# A minibinder against a PepSY domain-containing protein

The target was a PepSY domain-containing protein from Actinomycetes.

Target sequence: MKAIEAAAGALPDGKVFDVEHANDGWEIKVASNGQEHKVRVSRDGARILGKQQTAKPSDDLAKAEQASVDAVKALRSAQQRQPGELDEMEIDRAADGTVVWEVGLRDGTATEHEVIVDAKTGEVR

Starting binder sequence: DWFIKMPIETLQFEIDFLDEMIDFTKKRMKRIEKREGPGAEENPEYFMLSMELSELQGMDDILWEALNFYQEQLEILEALENQ

Modelled complex:
């Protein structure tokens, strides 16, 4: 959670749409001014370790712009359904064409539990 | 500042490529996890993917360190130009 807020704050009007583990912390994708950025954040979320604009924006940038529910709200909703620590989360397009958050949570086992959160309503599916 | 900006652009492209490979590898591992549950860690393909993931992440870390170095050099150069 702290890492998500740090990455969003690292860029003007930053909108987080992808969060993954890296060796030294988190690698987070942020939309800012119509461009896609990658931000490395320390494990504890206290430091920005690096940031860069991607060489070529992915399809996910357009999906991120369609989301009304931000990453933090989506994560909280997912954790209410499935207790666990964030493994990864990303914006995606569901089979019905709607934009959703795919939130991966781990509870100390090897298995990741995926929770789908509607990116417009915030409802867990 | 060509000698700094060109390596930055090259590194950005290489990092993006590695990140796509990492994502692809993680997704393959997760498909095995969903199929086999706790037994996934005993699957030989899963083991090979985990080793590949570790190698890709190590290379990615190296490229990020290089990128941070060149970005810092560019900041220093631009600060000097503004004096």
């Amino acid at each position: 959670m702290k890492a998500i807020e740090a990455a969003a704050g690292a860029l003007p009007d930053g909108k987080v749409f992808d969060v993954e583990h890296a060796n030294d912390g988190w690698e987070i994708k942020v939309a800012s001014n119509g461009q896609e950025h990658k931000v490395r954040v320390s494990r504890d979320g206290a430091r920005i370790l690096g940031k860069q604009q991607t060489a070529k924006p992915s399809d996910d940038l357009a999906k991120a712009e369609q989301a009304s529910v931000d990453a933090v709200k989506a994560l909280r909703s997912a954790q209410q359904r499935q207790p666990g620590e964030l493994d990864e989360m990303e914006i995606d397009r569901a089979a019905d064409g709607t934009v959703v958050w795919e939130v991966g949570l781990r509870d100390g086992t090897a298995t990741e539990h995926e929770v789908i959160v509607d990116a417009k309503t915030g409802e867990v599916r | 500042d060509w000698f700094i900006k060109m390596p930055i652009e090259t590194l950005q492209f290489e990092i993006d490529f590695l990140d796509e490979m990492i994502d692809f590898t993680k997704k393959r591992m997760k498909r095995i996890e969903k199929r086999e549950g706790p037994g996934a860690e005993e699957n030989p393909e899963y083991f090979m993917l985990s080793m590949e993931l570790s190698e890709l992440q190590g290379m990615d870390d190296i490229l990020w360190e290089a990128l941070n170095f060149y970005q810092e050099q560019l900041e220093i150069l631009e600060a000097l130009e503004n004096q």

All structures were computed, and the effect of each substitution was inferred from those predictions rather than measured.

## Step 1

With binder glutamine 12 to methionine, glycine 37 to alanine and aspartate 61 to asparagine, the hold on the target was predicted to loosen greatly. No reliable complex was modelled, and the starting design remained the template. Binder Asp61, in helix 2, had hydrogen-bonded to target Asn23 and formed a salt bridge with target Arg40. Neutral asparagine cannot supply that charge, although the accompanying substitutions may also have contributed.

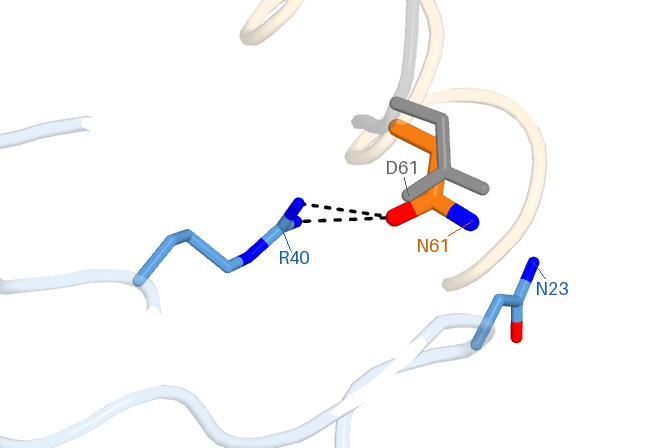
Aspartate 61 to asparagine near target Asn23 and Arg40, with the old side chain gray, the new one orange and target residues blue. These views use one predicted model apiece and draw its polar contacts as dashes; some don't hold up in repeat predictions, and the text doesn't count them.

## Step 2

For the variant with glutamate 33 to tyrosine, lysine 34 to histidine and glutamine 57 to asparagine, expected binding was far weaker than the template's. Its placement was uncertain. Binder Lys34 and Gln57 had only grazed the target, whereas Glu33, late in helix 1, had paired with target Arg106, making that lost charge a plausible cause.

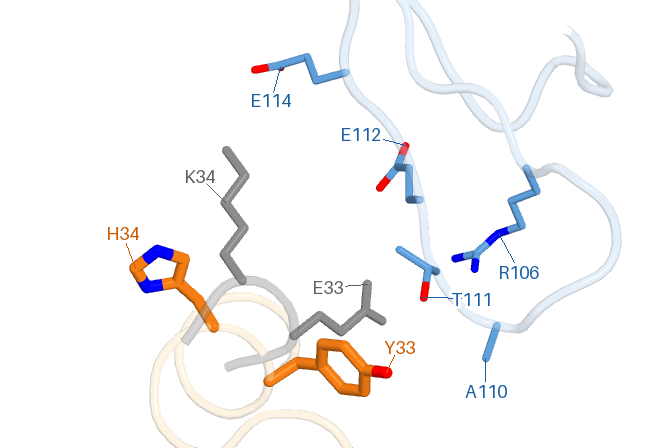
Glutamate 33 to tyrosine and lysine 34 to histidine, with target Arg106, Glu112 and Glu114.

## Step 3

The predicted consequence of lysine 34 to glutamate, aspartate 60 to tyrosine and glutamine 71 to glutamate was greatly weakened binding. No dependable arrangement emerged. In helix 2, binder Asp60 had formed a salt bridge with target Arg40, and Gln71 had hydrogen-bonded to the backbone of target Lys51. The substitutions removed the former's charge and the latter's hydrogen-bond donor, and either might have mattered.

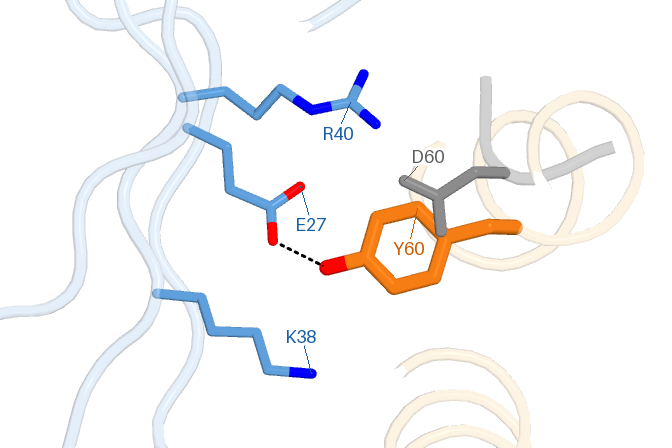
Aspartate 60 to tyrosine, with target Glu27, Lys38 and Arg40.

## Step 4

Given aspartate 16 to serine, lysine 26 to tyrosine and tryptophan 64 to asparagine, modelled binding dropped sharply. The binder could not be placed reliably. Its Asp16 and Lys26 had paired with target Lys38 and Glu20, respectively. Its Trp64 had lain against target Lys38, Arg40 and the Gly50 to Gln52 strand while hydrogen-bonding to target Glu27. Charge pairs and a broad aromatic surface were thus removed together.

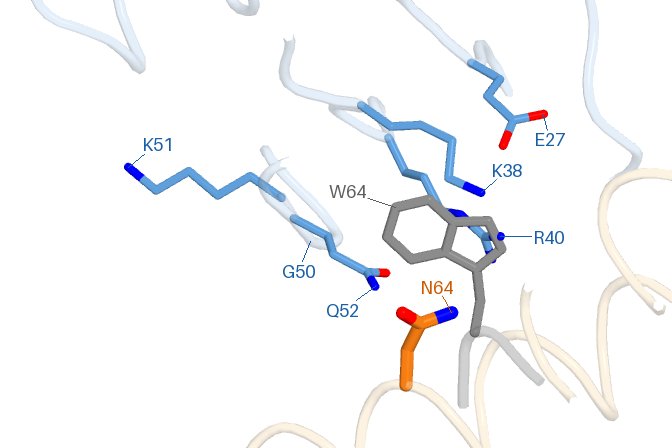
Tryptophan 64 to asparagine, with target Glu27, Lys38, Arg40 and Gly50 to Gln52.

## Step 5

The computed effect of aspartate 19 to glutamate, aspartate 23 to lysine and glutamate 41 to proline was an improvement in binding. This variant became the template.

In helix 1, the longer binder Glu19 kept the salt bridge to target Lys38 and also reached target Arg40. Binder Asp23 had sat near the like-charged target Glu20, whereas Lys23 paired with target Glu90. Binder loop residue 41 gave up a marginal contact with target Ala110, and binder Phe13 lost contact with target Ala55. Better charge matching probably explained the gain, though no substitution was isolated.

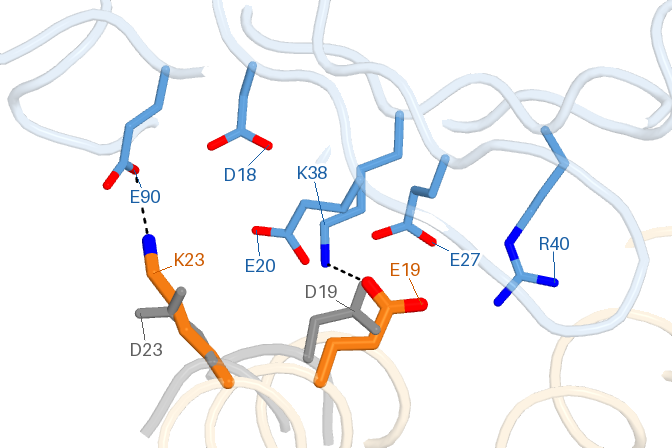
Aspartate 19 to glutamate and aspartate 23 to lysine, with target Glu20, Lys38, Arg40 and Glu90.

## Step 6

Judged against the template, glutamine 57 to tyrosine, tryptophan 64 to leucine and leucine 67 to glycine conferred greatly diminished predicted binding. No credible complex resulted. In the binder, leucine offered less surface than Trp64 and no side-chain hydrogen bond, while glycine removed the side chain resting on target Gln52 and could have destabilized helix 2.

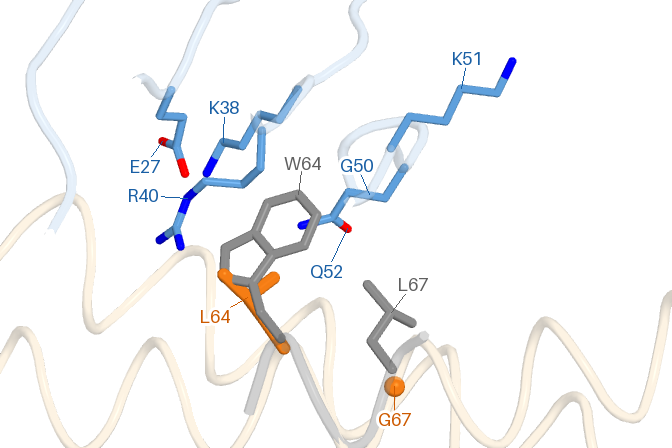
Tryptophan 64 to leucine and leucine 67 to glycine, laid onto the template's pose, with target Lys38, Arg40 and Gln52.

## Step 7

With glutamate 19 to aspartate, glutamine 57 to tyrosine and glycine 58 to asparagine present, the binder's hold was expected to loosen. Binder Tyr57 touched target Ala22 as well as Asn23, and binder position 58 remained peripheral. The shorter binder Asp19 still paired with target Lys38 but no longer with Arg40, suggesting that reach mattered here.

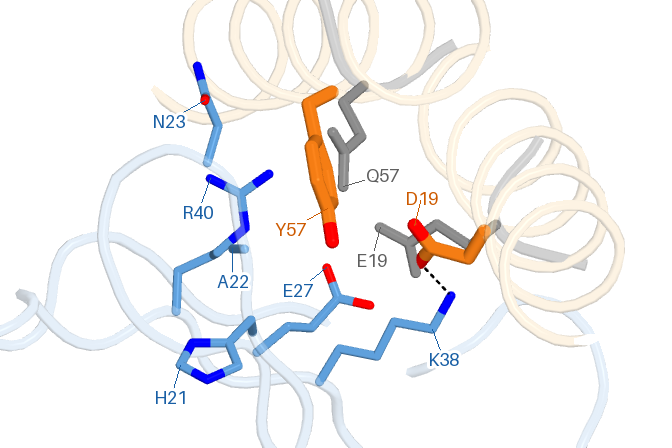
Glutamate 19 to aspartate and glutamine 57 to tyrosine, with target Ala22, Asn23, Lys38 and Arg40.

## Step 8

For leucine 67 to methionine, binding was predicted to be stronger than the template's, and the substitution was carried forward. Both side chains rested against target Gln52, but binder Ile15 now touched that residue too. Flexible, unbranched methionine may have let both binder helices settle around it.

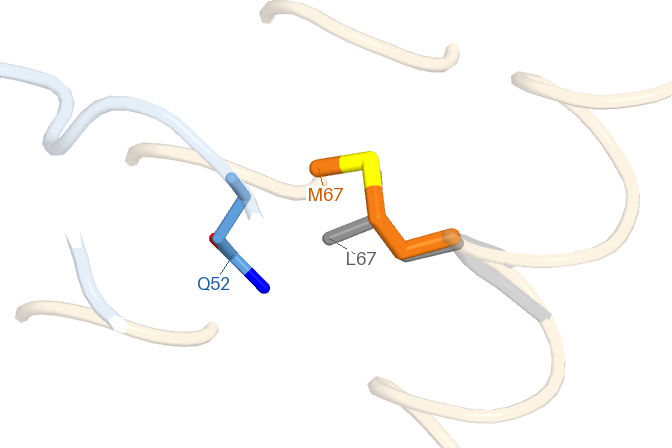
Leucine 67 to methionine, with target Gln52.

## Step 9

The modelled consequence of glutamate 19 to serine was weakened binding. Binder Ser19 hydrogen-bonded to target Glu27 and Lys38 but gave up the salt bridges to target Lys38 and Arg40, and binder Asp16 lost its packing against target Ala55. Those salt bridges apparently outweighed the cost of holding a negative charge near target Glu27.

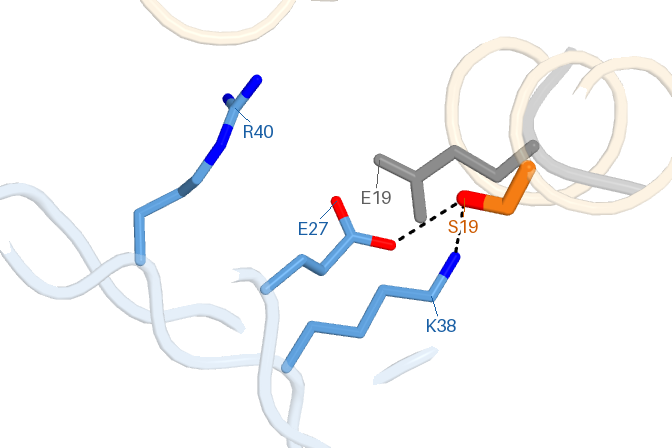
Glutamate 19 to serine, with target Glu27, Lys38 and Arg40.

## Step 10

Given glutamine 12 to leucine, aspartate 16 to glutamate and lysine 23 to alanine, predicted binding fell steeply. The complex was not modelled reliably. In the template, binder Gln12 and Asp16 hydrogen-bonded to the backbone of target Gln53 and Ala55, and binder Lys23 by now paired with target Asp18, Glu20 and Glu90. Leucine and alanine side chains cannot make such polar contacts, and glutamate may have been too long at position 16.

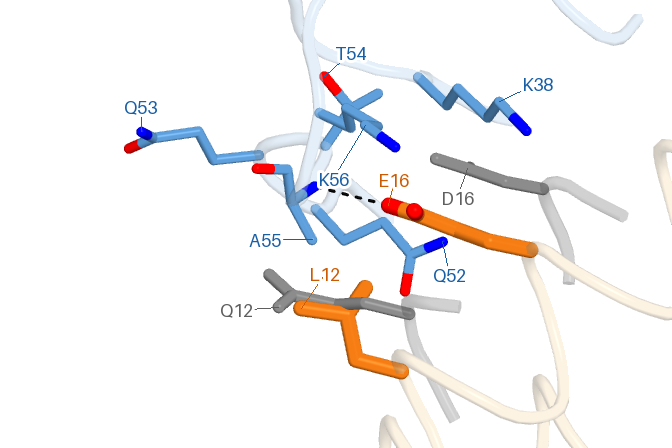
Aspartate 16 to glutamate and glutamine 12 to leucine, with target Lys38 and Gln52 to Lys56.

## Step 11

The expected effect of glutamate 19 to serine, glutamate 20 to aspartate and lysine 26 to arginine was a reduction in binding. Binder position 20 had no persistent contact before or after. Binder Arg26 kept the hydrogen bond to the backbone of target His21 but lacked the salt bridge to target Glu20. Binder Ser19 again replaced salt bridges with hydrogen bonds, which could alone account for the decline, as step 9 indicated.

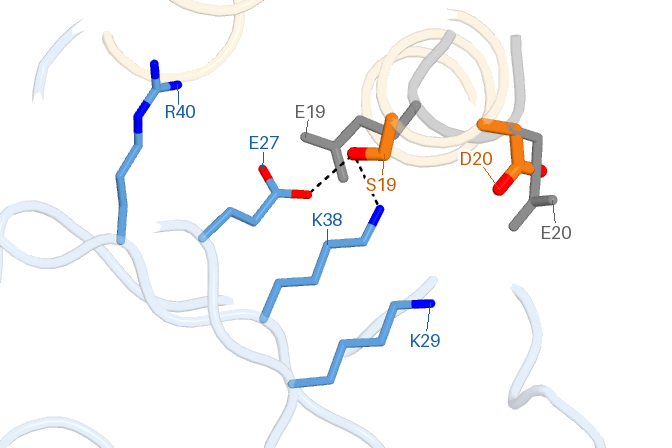
Glutamate 19 to serine and glutamate 20 to aspartate, with target Glu27, Lys29, Lys38 and Arg40.

## Step 12

Relative to the template, tryptophan 64 to tyrosine conferred much poorer predicted binding. This substitution alone left the binder without a dependable position, so an aromatic ring was not sufficient. The larger indole probably covered the surface from target Lys38 to Gln52 while placing a donor by target Glu27, which tyrosine, leucine and asparagine would each struggle to reproduce.

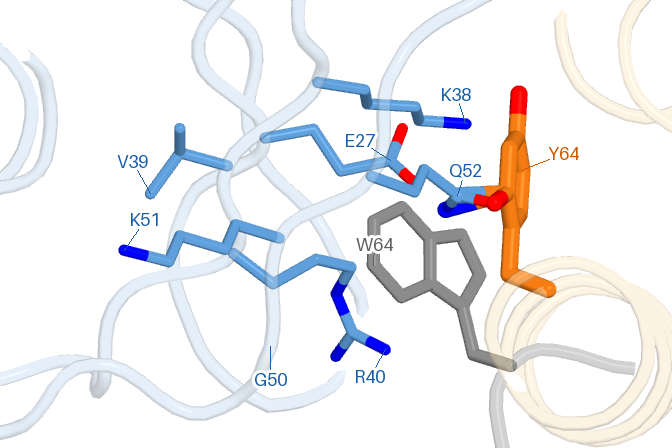
Tryptophan 64 to tyrosine, with target Glu27, Lys38, Arg40 and Gly50 to Gln52.

## Step 13

With isoleucine 15 to valine, the binder's hold was computed to loosen greatly. Binder Val15 no longer reached target Gln52 and only brushed Lys38. Although binder Met67 gained a backbone hydrogen bond with target Gln52, binder Asp16 lost its packing against target Ala55, and binder Glu33 and Gln71 lost their links to target Arg106 and Lys51. Removing one carbon may therefore have shifted how the whole binder sat.

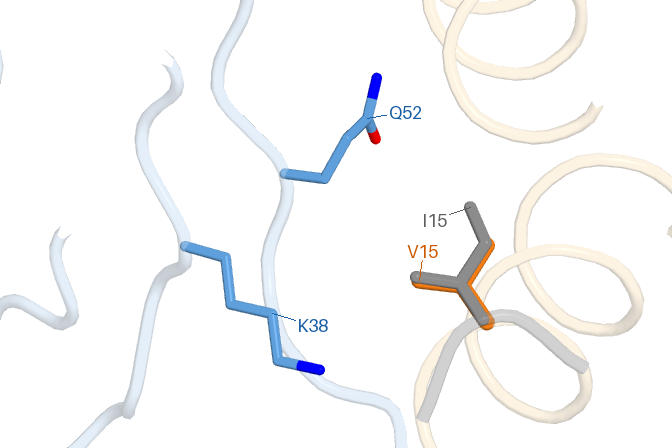
Isoleucine 15 to valine, with target Lys38 and Gln52.

## Step 14

For phenylalanine 17 to aspartate, methionine 21 to glutamate and lysine 26 to arginine, expected binding was on par with the template's. The template was retained. Binder Arg26 this time kept lysine's contacts with target Glu20 and His21, and binder Glu21 stayed off the interface. Binder Asp17 gained a salt bridge to target Lys56 and Pro38 met target Ala110, while binder Trp64 lost its hydrogen bond to target Glu27. These shifts may have offset one another.

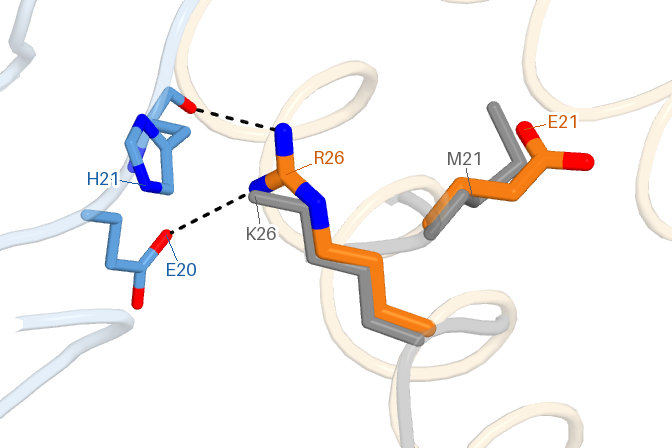
Lysine 26 to arginine and methionine 21 to glutamate, with target Glu20 and His21.

## Step 15

The predicted consequence of glutamate 20 to aspartate was preserved binding. The substitution was not adopted. Neither side chain engaged the target consistently from this helix 1 position, and the charge was unchanged, which probably explained the tolerance.

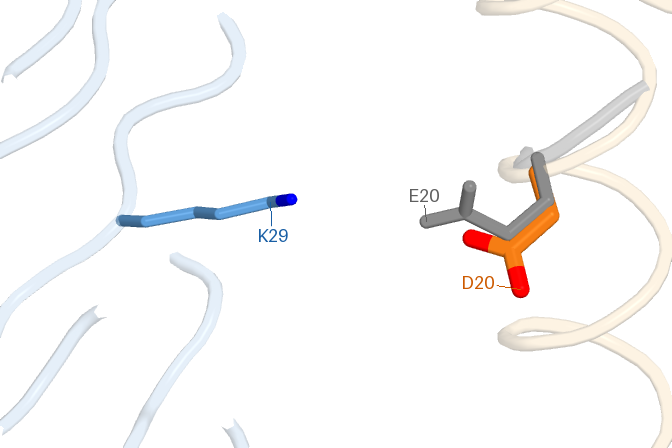
Glutamate 20 to aspartate, with target Lys29.

## Step 16

Given phenylalanine 17 to aspartate alone, modelled binding stayed about level. The template was again kept. Binder Phe13 gained contact with target Lys56, but the salt bridge from binder Asp17 seen in step 14 did not recur, suggesting that position 17 contributed little.

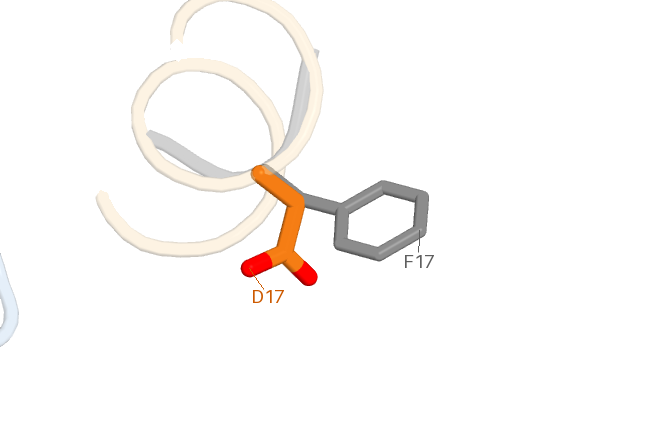
Phenylalanine 17 to aspartate, with no target residue close enough to be drawn.

## Step 17

The computed effect of glutamate 19 to lysine, glutamate 33 to proline and glutamine 57 to valine was a large reduction in binding. No trustworthy complex was obtained. Binder Lys19 would bring a positive charge toward target Lys38 and Arg40, while binder Pro33 removed the partner of target Arg106 and could have distorted helix 1. Binder Gln57 had also rested against target Asn23, and the individual effects could not be separated.

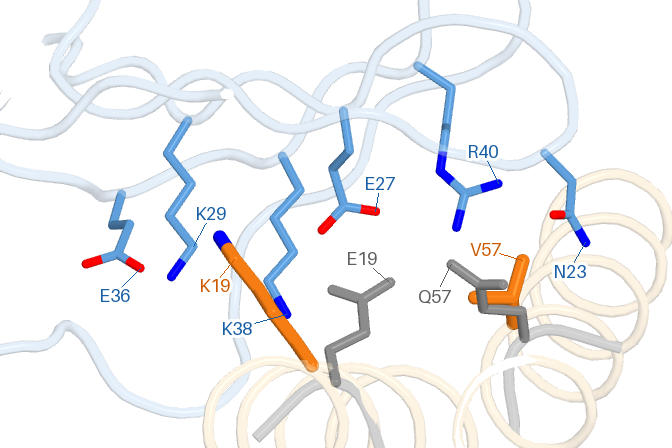
Glutamate 19 to lysine and glutamine 57 to valine, laid onto the template's pose, with target Asn23, Lys38 and Arg40.

## Step 18

Judged against the template, glutamate 33 to aspartate, lysine 34 to methionine and glutamine 71 to tyrosine conferred far weaker predicted binding. The binder's placement was unresolved. Its shorter Asp33 might not have reached target Arg106, and its bulky Tyr71 might not have reproduced glutamine's hydrogen bond to the backbone of target Lys51. Binder Lys34 had only skimmed target Glu112.

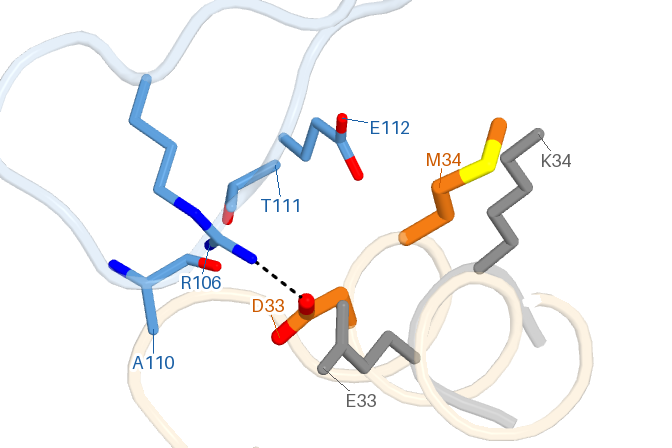
Glutamate 33 to aspartate and lysine 34 to methionine, with target Arg106 and Glu112.

## Step 19

With glutamine 12 to lysine, lysine 26 to leucine and glutamine 71 to arginine present, the binder's hold was predicted to slacken greatly. Again, no reliable complex emerged. The original binder residues had hydrogen-bonded to the target backbone at Gln53, His21 and Lys51, respectively. Leucine could replace neither that bond nor the salt bridge to target Glu20, and the longer basic side chains may have fitted the glutamine sites poorly.

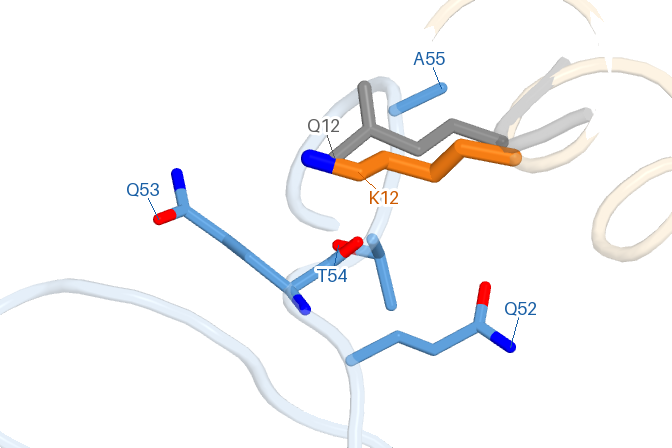
Glutamine 12 to lysine, laid onto the template's pose, with target Gln52 to Ala55.

## Final design

The best design was the step 8 template, carrying aspartate 19 to glutamate, aspartate 23 to lysine, glutamate 41 to proline and leucine 67 to methionine. Its interface was modelled with confidence, and its predicted binding was far stronger than the starting design's.

Final binder sequence: DWFIKMPIETLQFEIDFLEEMIKFTKKRMKRIEKREGPGAPENPEYFMLSMELSELQGMDDILWEAMNFYQEQLEILEALENQ

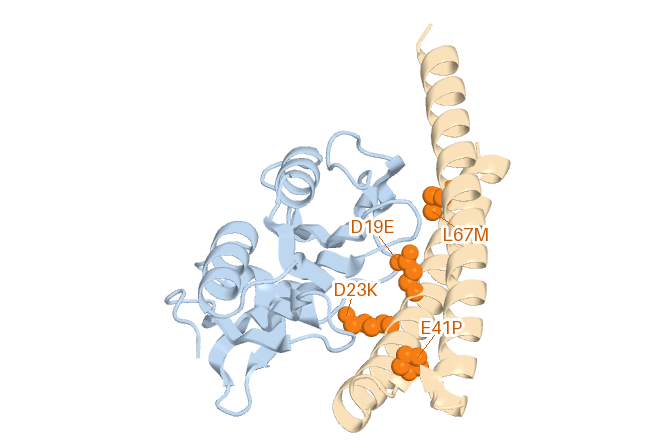
The final complex, with the target pale blue, the binder pale orange and side chains differing from the start as orange spheres.

## What the predictions favored

The predictions favored close packing against the target strands bearing Lys38, Arg40 and Gln52. This called for tryptophan at binder position 64, with isoleucine at 15 and methionine at 67 meeting target Gln52. Each preference was supported by a single substitution.

They also favored complementary charges. Binder Glu19 was long enough to reach both target Lys38 and Arg40, aided by binder Asp16, Asp60 and Asp61. Binder Lys23, Lys26 and Lys30 faced the acidic surface of target Asp18, Glu20, Asp87, Glu88, Glu90 and Glu112, and binder Glu33 met target Arg106. Binder Gln12, Asn68 and Gln71 supplied hydrogen bonds to the target backbone. Apart from position 19, these roles were inferred from contacts or combined substitutions.

Binder positions 17 and 20 tolerated aspartate. The changes to avoid were smaller side chains at binder positions 15 and 64, a shortened or uncharged residue at 19 and, less certainly, an acid at 23 or the loss of backbone-directed hydrogen bonds.